User: The target is a response regulator receiver domain from Terriglobia: MAKLLLAEDDEFSRDMLVRRLERSGYETLAAPDGREAWRLARLHRPDLILMDLDMPVMDGRTAIRKLKSDPLTSPIPIIVLTAHTSVEDVAGAVGAGCQAYEAKPIVFRRLLERIEGLLQAVRPE

The starting nanobody, numbered sequentially like the target, is: QVQLQESGGGLVQAGSSLRLACAATGSISRFDFLGWYRQAPGKQRGMVAIINSGGDTAYADSVKGRFTISRDNAKNTVYLQMNSLKPEDTATYYCHALNLGGPSLPSNNYMYWGQGTQVTVSS

Predicted structure:
């Protein structure tokens, strides 16, 4: 069973998305900010990370760079989930190393397809 | 399926100019974002320049005033004019295309990378 890490600062959105992902067959860890996301990723080694960009303490772009610079976590694919779509926001997240960029509001069926596609690319069989 | 094909890289001396081009082919006719990213050996890939469908641009500080991104929407092609090249510009340059899927867009036509073109700037 694949393990996901969701980093999202809004408690209601975080709890709702965790429930939907678990109903879809994923084990899901949740973090309220980028620092906790980085800590949990190193500790639990999830198969994929869902990362909001606009978070307190450590924003998602900084968290992505830290994760991608650490050999322990750099192979983990990262999907950005965000309402921010300026050229600066997109370039920052892509430049930091995300594998996908999903604009809010989230279309859950599309998110699931992206998750499955990235998990298969990492684990082809 | 969408493919991105870069061209225009090469070996040049410092102070020279190059123009990179990246053509998108396949079933999607337009991207929300087109851009250039570069990666030197042992370093993380970094943004060079990005342009959206409305013409908004952003550049890395290290290339501002020297590089210009432009797009031809009719051809789904993005260009990077690189002037006053420096040895630190040496990298593999990757074309990137992104379409922000709304509720009505297929999720499988979302983010694409080219294979990269080498730019080497000798002193």
């Amino acid at each position: 069973m694949a393990k996901l890490l969701l980093a999202e600062d809004d408690e209601f959105s975080r709890d709702m998305l965790v429930r939907r992902l678990e109903r879809s067959g994923y084990e899901t860890l949740a973090a309220p900010d980028g620092r906790e996301a980085w800590r949990l990723a190193r500790l639990h080694r999830p198969d994929l990370i869902l990362m909001d960009l606009d978070m307190p303490v450590m924003d998602g772009r900084t968290a992505i760079r830290k994760l991608k610079s650490d050999p322990l976590t750099s192979p983990i694919p990262i999907i950005v989930l965000t309402a921010h779509t300026s050229v600066e926001d997109v370039a920052g997240a892509v430049g930091a190393g995300c594998q996908a960029y999903e604009a809010k509001p989230i279309v859950f069926r599309r998110l699931l397809e992206r998750i499955e596609g990235l998990l298969q690319a990492v684990r082809p069989e | 399926q969408v493919q991105l094909q870069e061209s225009g890289g090469g070996l040049v001396q410092a102070g020279s100019s190059l123009r990179l081009a990246c053509a998108a082919t396949g079933s999607i006719s337009r991207f929300d974002f087109l851009g250039w990213y570069r990666q030197a050996p042992g370093k993380q890939r970094g943004m060079v320049a990005i342009i959206n469908s409305g013409g908004d641009t952003a550049y890395a500080d290290s290339v501002k005033g020297r590089f210009t991104i432009s797009r031809d929407n009719a051809k789904n092609t993005v260009y990077l004019q690189m002037n006053s090249l420096k040895p630190e510009d040496t990298a593999t340059y990757y074309c990137h295309a992104l379409n922000l899927g709304g509720p009505s867009l297929p999720s499988n036509n979302y983010m694409y990378w080219g294979q990269g073109t080498q730019v080497t700037v000798s002193s």

Reply: Every structure and binding outcome here is computed, not measured.

User: Binder Phe33 rests on target Val87 and Val90, binder His96 on target Val94, and binder Leu100 on target Thr85 and Tyr101. Can you tell me whether F33I, H96V and L100Y together improve affinity?

Reply: No, predicted affinity drops sharply. No reliable binding arrangement emerges, and the three replacements' effects cannot be separated. The starting design remains the current lead, which changes only when a variant beats it.

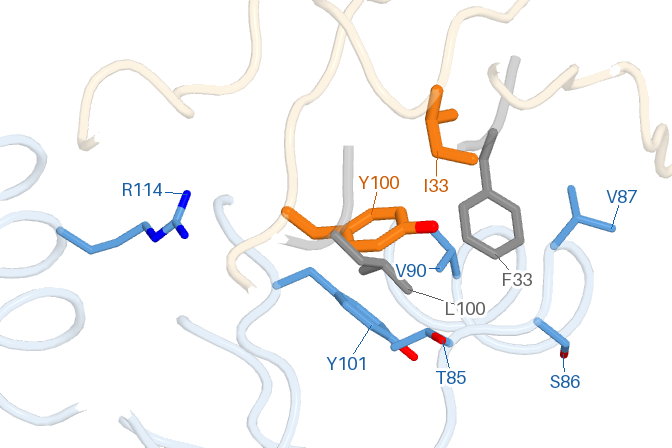
L100Y and F33I near target Val87, Val90 and Tyr101, with old side chains gray, new ones orange and target residues blue. In every panel, a dashed line is a polar contact in that particular model; only those that persist from model to model count as bonds in the text.

User: Binder Ser107 touches target Arg110 and hydrogen-bonds to Glu113 and, through backbone, Arg114. What consequence does S107Y have?

Reply: Essentially none for predicted binding, so it is not kept. Tyr107 lies against target Glu113 without those hydrogen bonds, and binder Tyr110 loses its hold on target Tyr101. The ring's packing may offset these losses.

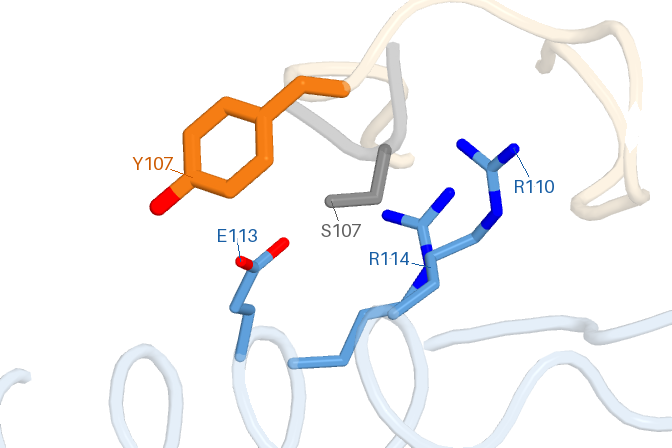
S107Y beside target Arg110, Glu113 and Arg114.

User: How's binding affected by F33L alone, which replaces the ring lying on target Val87 and Val90?

Reply: Very negatively, in the prediction, and the binder can no longer be placed with confidence. Leucine is still hydrophobic, so these valines may need phenylalanine's broad, flat shape.

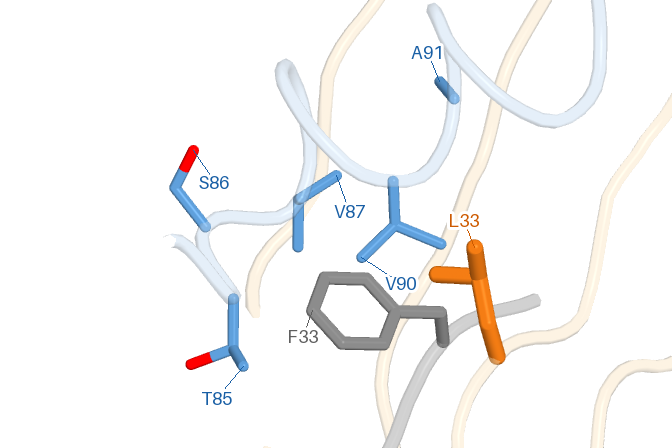
F33L beside target Val87, Val90 and Ala91.

User: Binder Tyr110 contacts target Ala100, Tyr101, Glu102 and Arg114, hydrogen-bonding to the backbone of Tyr101 and Glu102. Does the nanobody bind better with Y110T?

Reply: Yes, it is predicted to bind better, and this becomes the current lead. Thr110 keeps only target Arg114, but binder Tyr37 gains target Ala91, and binder Met111 gains target Val94 and Cys98. Removing the bulky ring may let the binder settle closer to that nonpolar surface.

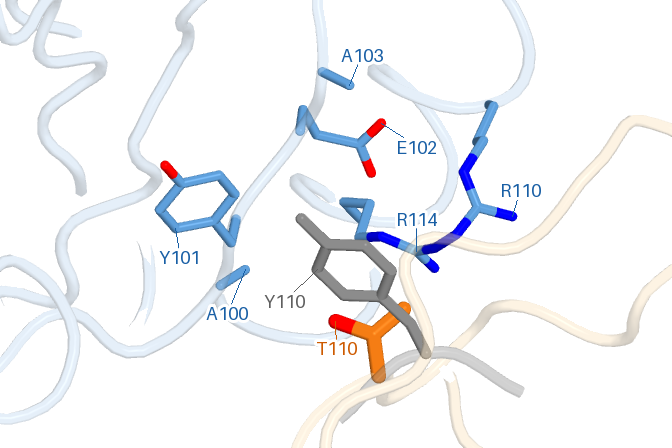
Y110T beside target Tyr101, Glu102 and Arg114.

User: Binder Phe33 covers target Val87 and Val90, binder Leu100 meets target Thr85 and Tyr101, and binder Ser107 grazes target Glu113 and Arg114. What's the effect of F33L, L100R and S107T?

Reply: Negative, with a large predicted loss and no dependable complex. F33L is harmful alone in the starting design and may suffice here, leaving the other two unjudged.

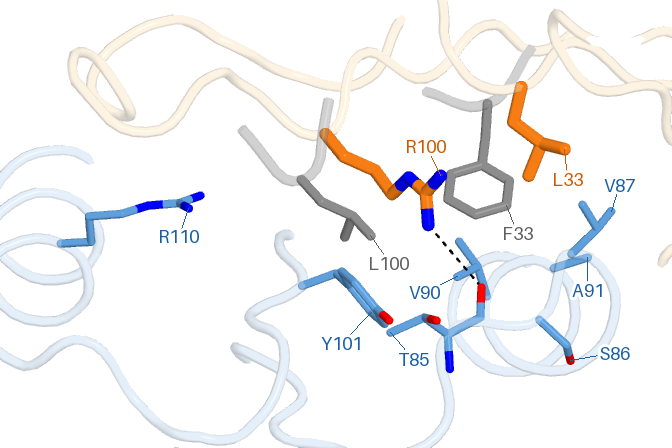
L100R and F33L near target Val87, Val90 and Tyr101.

User: Binder Leu98 sits against target Val90 and Tyr101. Can you tell me whether L98P improves affinity?

Reply: No, modelled affinity falls steeply, and the binder's position becomes uncertain. Proline has less reach and restricts the backbone, so it could both remove packing and distort the base of CDR3, the binder's third binding loop.

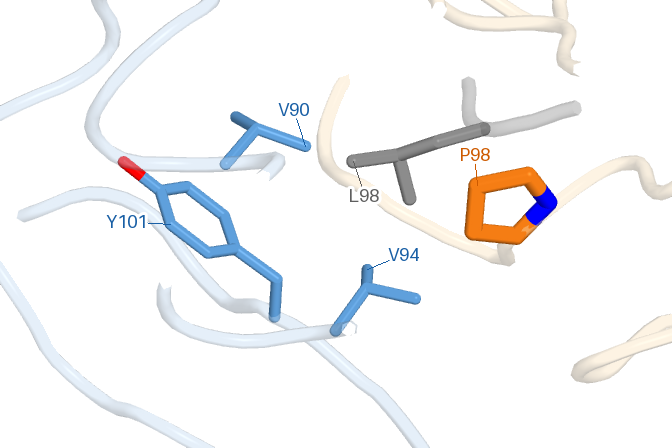
L98P beside target Val90, Val94 and Tyr101.

User: Binder Asn52 touches target Val87, binder Leu100 meets target Thr85 and Tyr101, and binder Asn109 has no consistent partner. What consequence do N52T, L100V and N109H have?

Reply: Predicted binding becomes much weaker. Thr52 only brushes target Val87, Val100 keeps its partners and adds target Ala103, and His109 skims target Gly117, Leu118 and Ala121. Binder Ile50, Ala58 and Met111 lose target Val90, Glu88 and Val94, respectively. That suggests a general loosening, which cannot be pinned on one replacement.

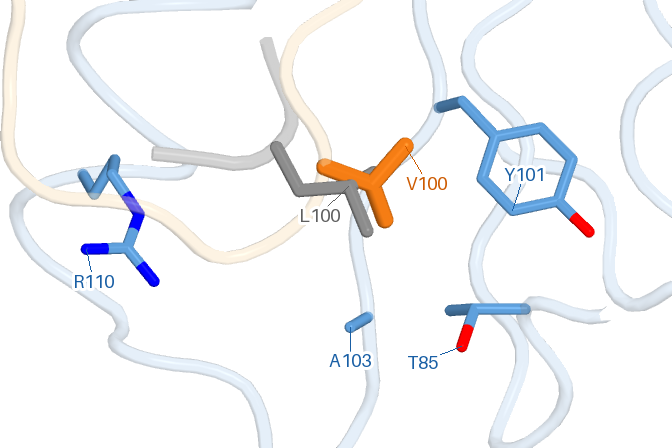
L100V beside target Thr85, Tyr101 and Ala103.

User: Binder Phe33, Leu98 and Leu100 together cover target Thr85, Val87, Val90 and Tyr101. How's binding affected by F33W, L98Q and L100I?

Reply: Very negatively, according to the prediction, which finds no convincing fit. A larger ring, a polar amide or altered branching could each disturb this mostly nonpolar patch, but this variant isolates none of them.

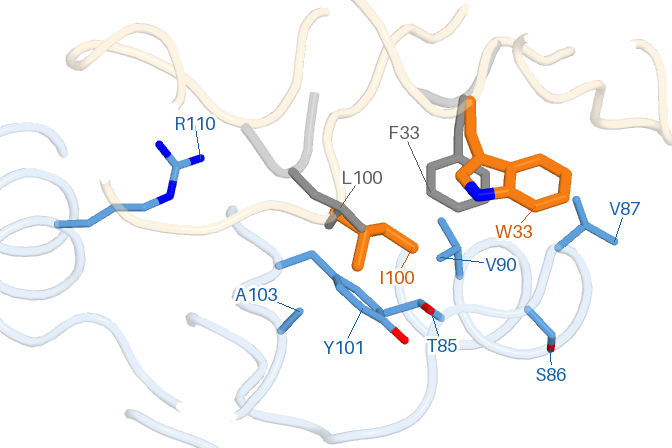
L100I and F33W, overlaid on the earlier design's pose, near target Val87, Val90 and Tyr101.

User: Binder Leu98 contacts target Val90 and Tyr101, binder Gly101 grazes target Arg110, and binder Thr110 leans on target Arg114. Is binding better with L98I, G101R and T110I?

Reply: No, it is computed to be far worse. Ile98 only skims target Val90 and Val94, Arg101 still just grazes target Arg110, and Ile110 adds target Ala100. Binder Tyr37 loses target Ala91 and Gly95, and binder Gln44 loses its hydrogen bond to target Arg65. Poorer packing at binder position 98 is one plausible contributor.

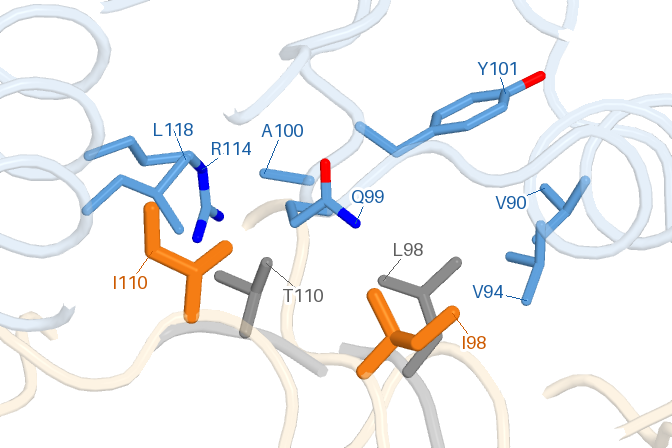
T110I and L98I near target Val90, Ala100 and Arg114.

User: Binder Ala58 touches target Val87 and Glu88, binder Leu100 meets target Thr85 and Tyr101, and binder Gly101 brushes target Arg110. What's the effect of A58Q, L100E and G101R?

Reply: Negative, by a wide predicted margin. Gln58 keeps only target Val87, Glu100 keeps only target Thr85, and Arg101 brings positive charge close to target Arg110. Binder Phe33 gains target Ser86, but binder Tyr37 loses target Ala91, and binder Gln44 its hydrogen bond to target Arg65. Repulsion and lost packing may both contribute.

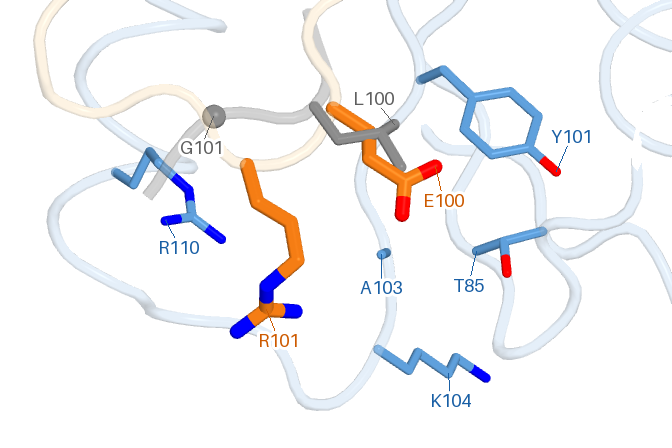
L100E and G101R near target Thr85, Tyr101 and Arg110.

User: Binder Asp56 makes only glancing contact with target Val87. Can you tell me whether D56F improves affinity?

Reply: No, predicted affinity drops greatly. Phe56 also hardly reaches that valine, and binder Tyr37 loses target Ala91. The ring gains no evident packing, but the contacts do not explain so large a loss.

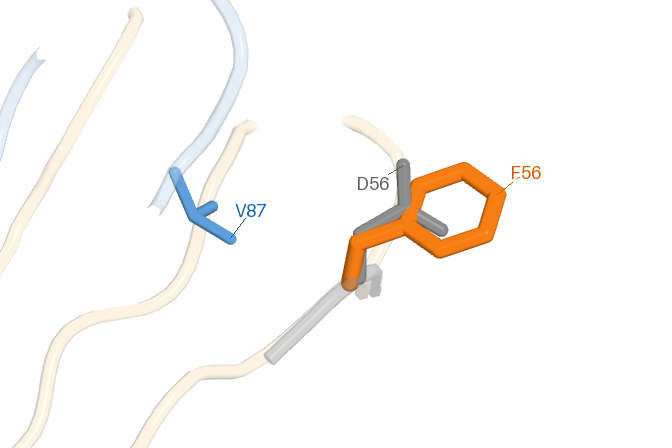
D56F beside target Val87.

User: Binder Met111 nestles against target Val94, Cys98, Gln99 and Ala100. What consequence does M111F have?

Reply: Predicted binding becomes stronger, and M111F joins Y110T in the current lead. Phe111 touches the same four residues, although binder Gln44 loses its hydrogen bond to target Arg65. A rigid ring probably fills this site better than flexible methionine.

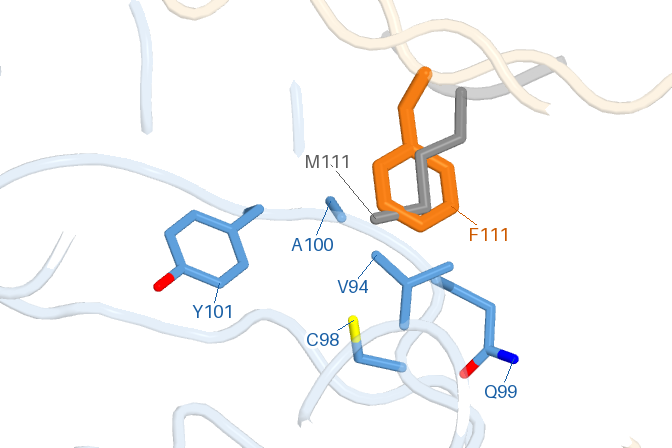
M111F beside target Val94, Cys98, Gln99 and Ala100.

User: Binder Ser107 now only skims target Glu113. How's binding affected by S107Y in this setting?

Reply: It isn't, really, in the prediction, so the current lead stays. Tyr107 also only skims that glutamate, apparently finding no useful surface for its ring.

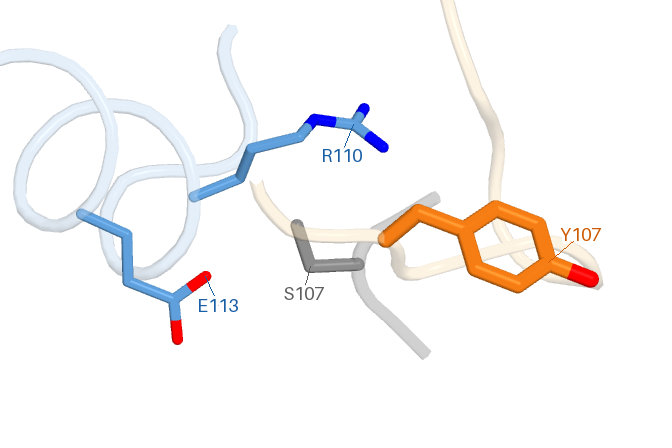
S107Y beside target Arg110 and Glu113.

User: Binder Leu105 has no lasting target contact, while binder Ser107 and Thr110 brush target Glu113 and Arg114, respectively. Is binding better with L105P, S107Y and T110F?

Reply: Yes, modelled binding is better, and all three enter the current lead. Pro105 still has no steady partner and Phe110 only brushes target Arg114, but Tyr107 now lies against target Arg109, Arg110 and Glu113. Binder Phe33 gains target Thr85, binder Gln44 rests against target Arg65, and binder Gly101 makes a backbone hydrogen bond to target Arg110. Since S107Y alone is neutral, its companions may reshape the loop to seat the ring, though the credit belongs to the combination.

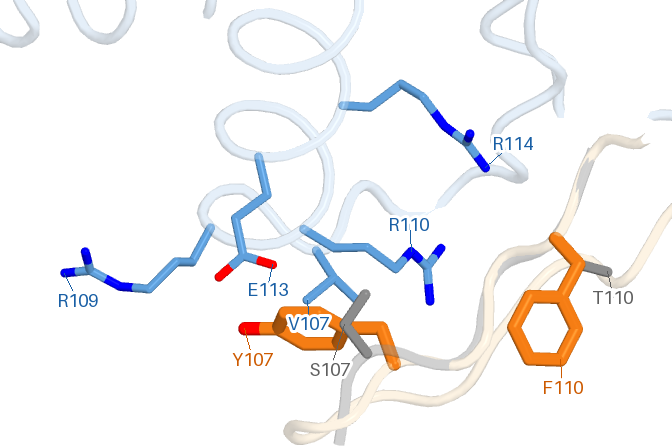
S107Y and T110F near target Arg109, Arg110, Glu113 and Arg114.

User: Binder Phe33 covers target Thr85, Val87 and Val90; binder Ile50, target Val87, Val90 and Ala91; and binder Leu98, target Val90 and Tyr101. What's the effect of F33T, I50M and L98F?

Reply: Negative: predicted binding is far weaker, with no trustworthy placement. All three original residues meet target Val90, so reshaping them together probably breaks a closely fitted cluster.

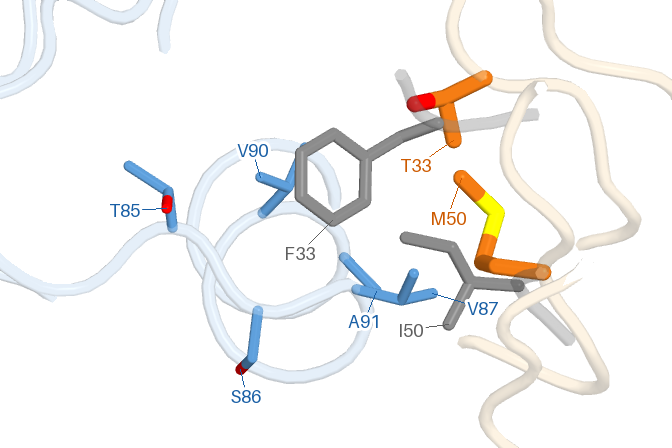
I50M and F33T near target Val87, Val90 and Ala91.

User: Binder Asn52 touches target Val87, binder Ala58 meets target Val87 and Glu88, and binder Leu100 contacts target Thr85, Tyr101 and Ala103. Can you tell me whether N52H, A58E and L100Q improve affinity?

Reply: No, computed affinity drops heavily, and the complex is too uncertain to read contacts from. Binder Glu58 might repel target Glu88, and binder Gln100 might weaken nonpolar packing, but neither is tested alone.

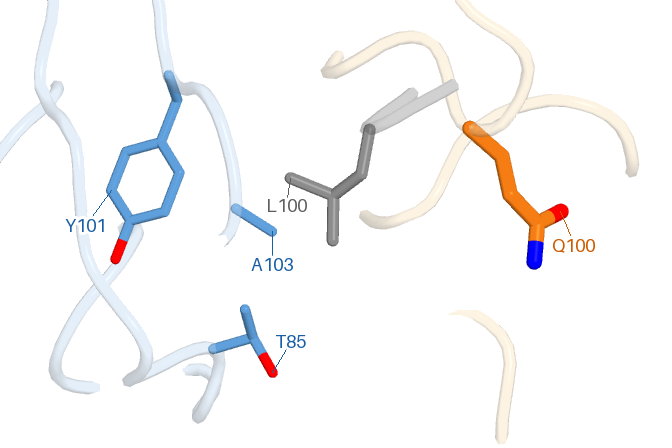
L100Q, overlaid on the earlier design's pose, beside target Thr85, Tyr101 and Ala103.

User: Binder Phe111 rests on target Val94, Cys98, Gln99 and Ala100. What consequence does F111Q have?

Reply: Predicted binding becomes much weaker. Gln111 trades that packing for a hydrogen bond to the backbone of target Gln99. Binder Tyr107 gains target Val107, but binder Tyr37 and Gln44 lose target Ala91 and Arg65, respectively. Taken with M111F, this suggests the site rewards hydrophobic bulk more than a polar bond.

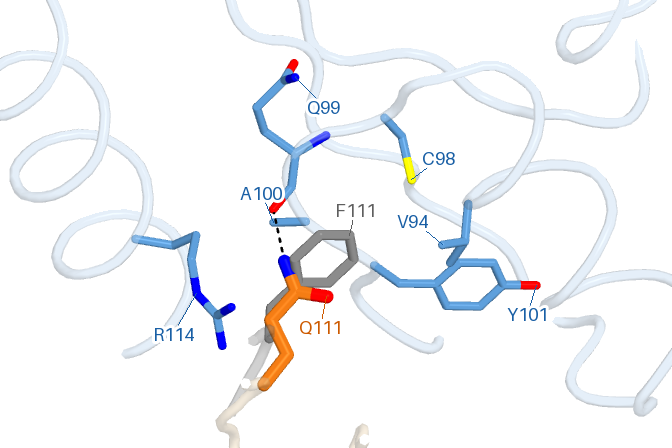
F111Q beside target Val94, Cys98, Gln99 and Ala100.

User: Which design is best overall?

Reply: The one carrying L105P, S107Y, Y110F (by way of threonine) and M111F, which is predicted to bind far better than the start, with a confidently modelled interface.

Its sequence is: QVQLQESGGGLVQAGSSLRLACAATGSISRFDFLGWYRQAPGKQRGMVAIINSGGDTAYADSVKGRFTISRDNAKNTVYLQMNSLKPEDTATYYCHALNLGGPSPPYNNFFYWGQGTQVTVSS

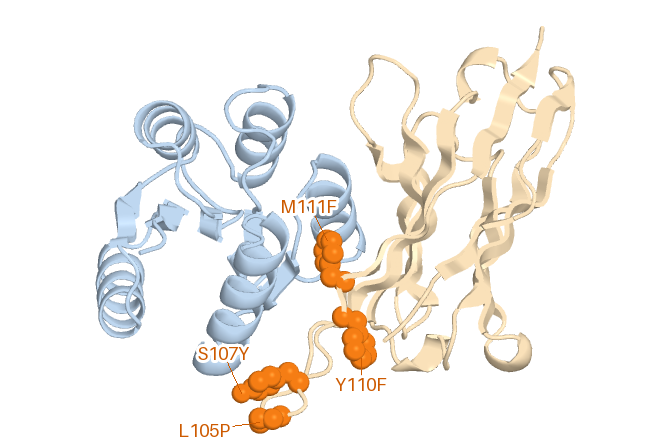
The final complex, with the target pale blue, the binder pale orange and side chains that differ from the start as orange spheres.

User: What does this target want from a binder?

Reply: The predictions favor closely fitted nonpolar cover over target Val87, Val90, Ala91 and Tyr101, supplied by binder Phe33, Ile50, Leu98 and Leu100. Binder Tyr37, His96 and Trp113 extend the interface to target Val94. At binder position 111, facing target Val94 and Cys98 through Ala100, phenylalanine beats both methionine and glutamine.

Along the target helix bearing Arg110 and Glu113, they favor binder Tyr107 accompanied by Pro105 and Phe110, with binder Gly101 and Gly102 providing backbone hydrogen bonds. The hydrogen bonds of the original binder Tyr110 appear dispensable.

They disfavor F33L, L98P, D56F and F111Q individually. Polar or charged residues at binder position 100 and arginine at 101 also look risky, though that evidence comes only from combined replacements.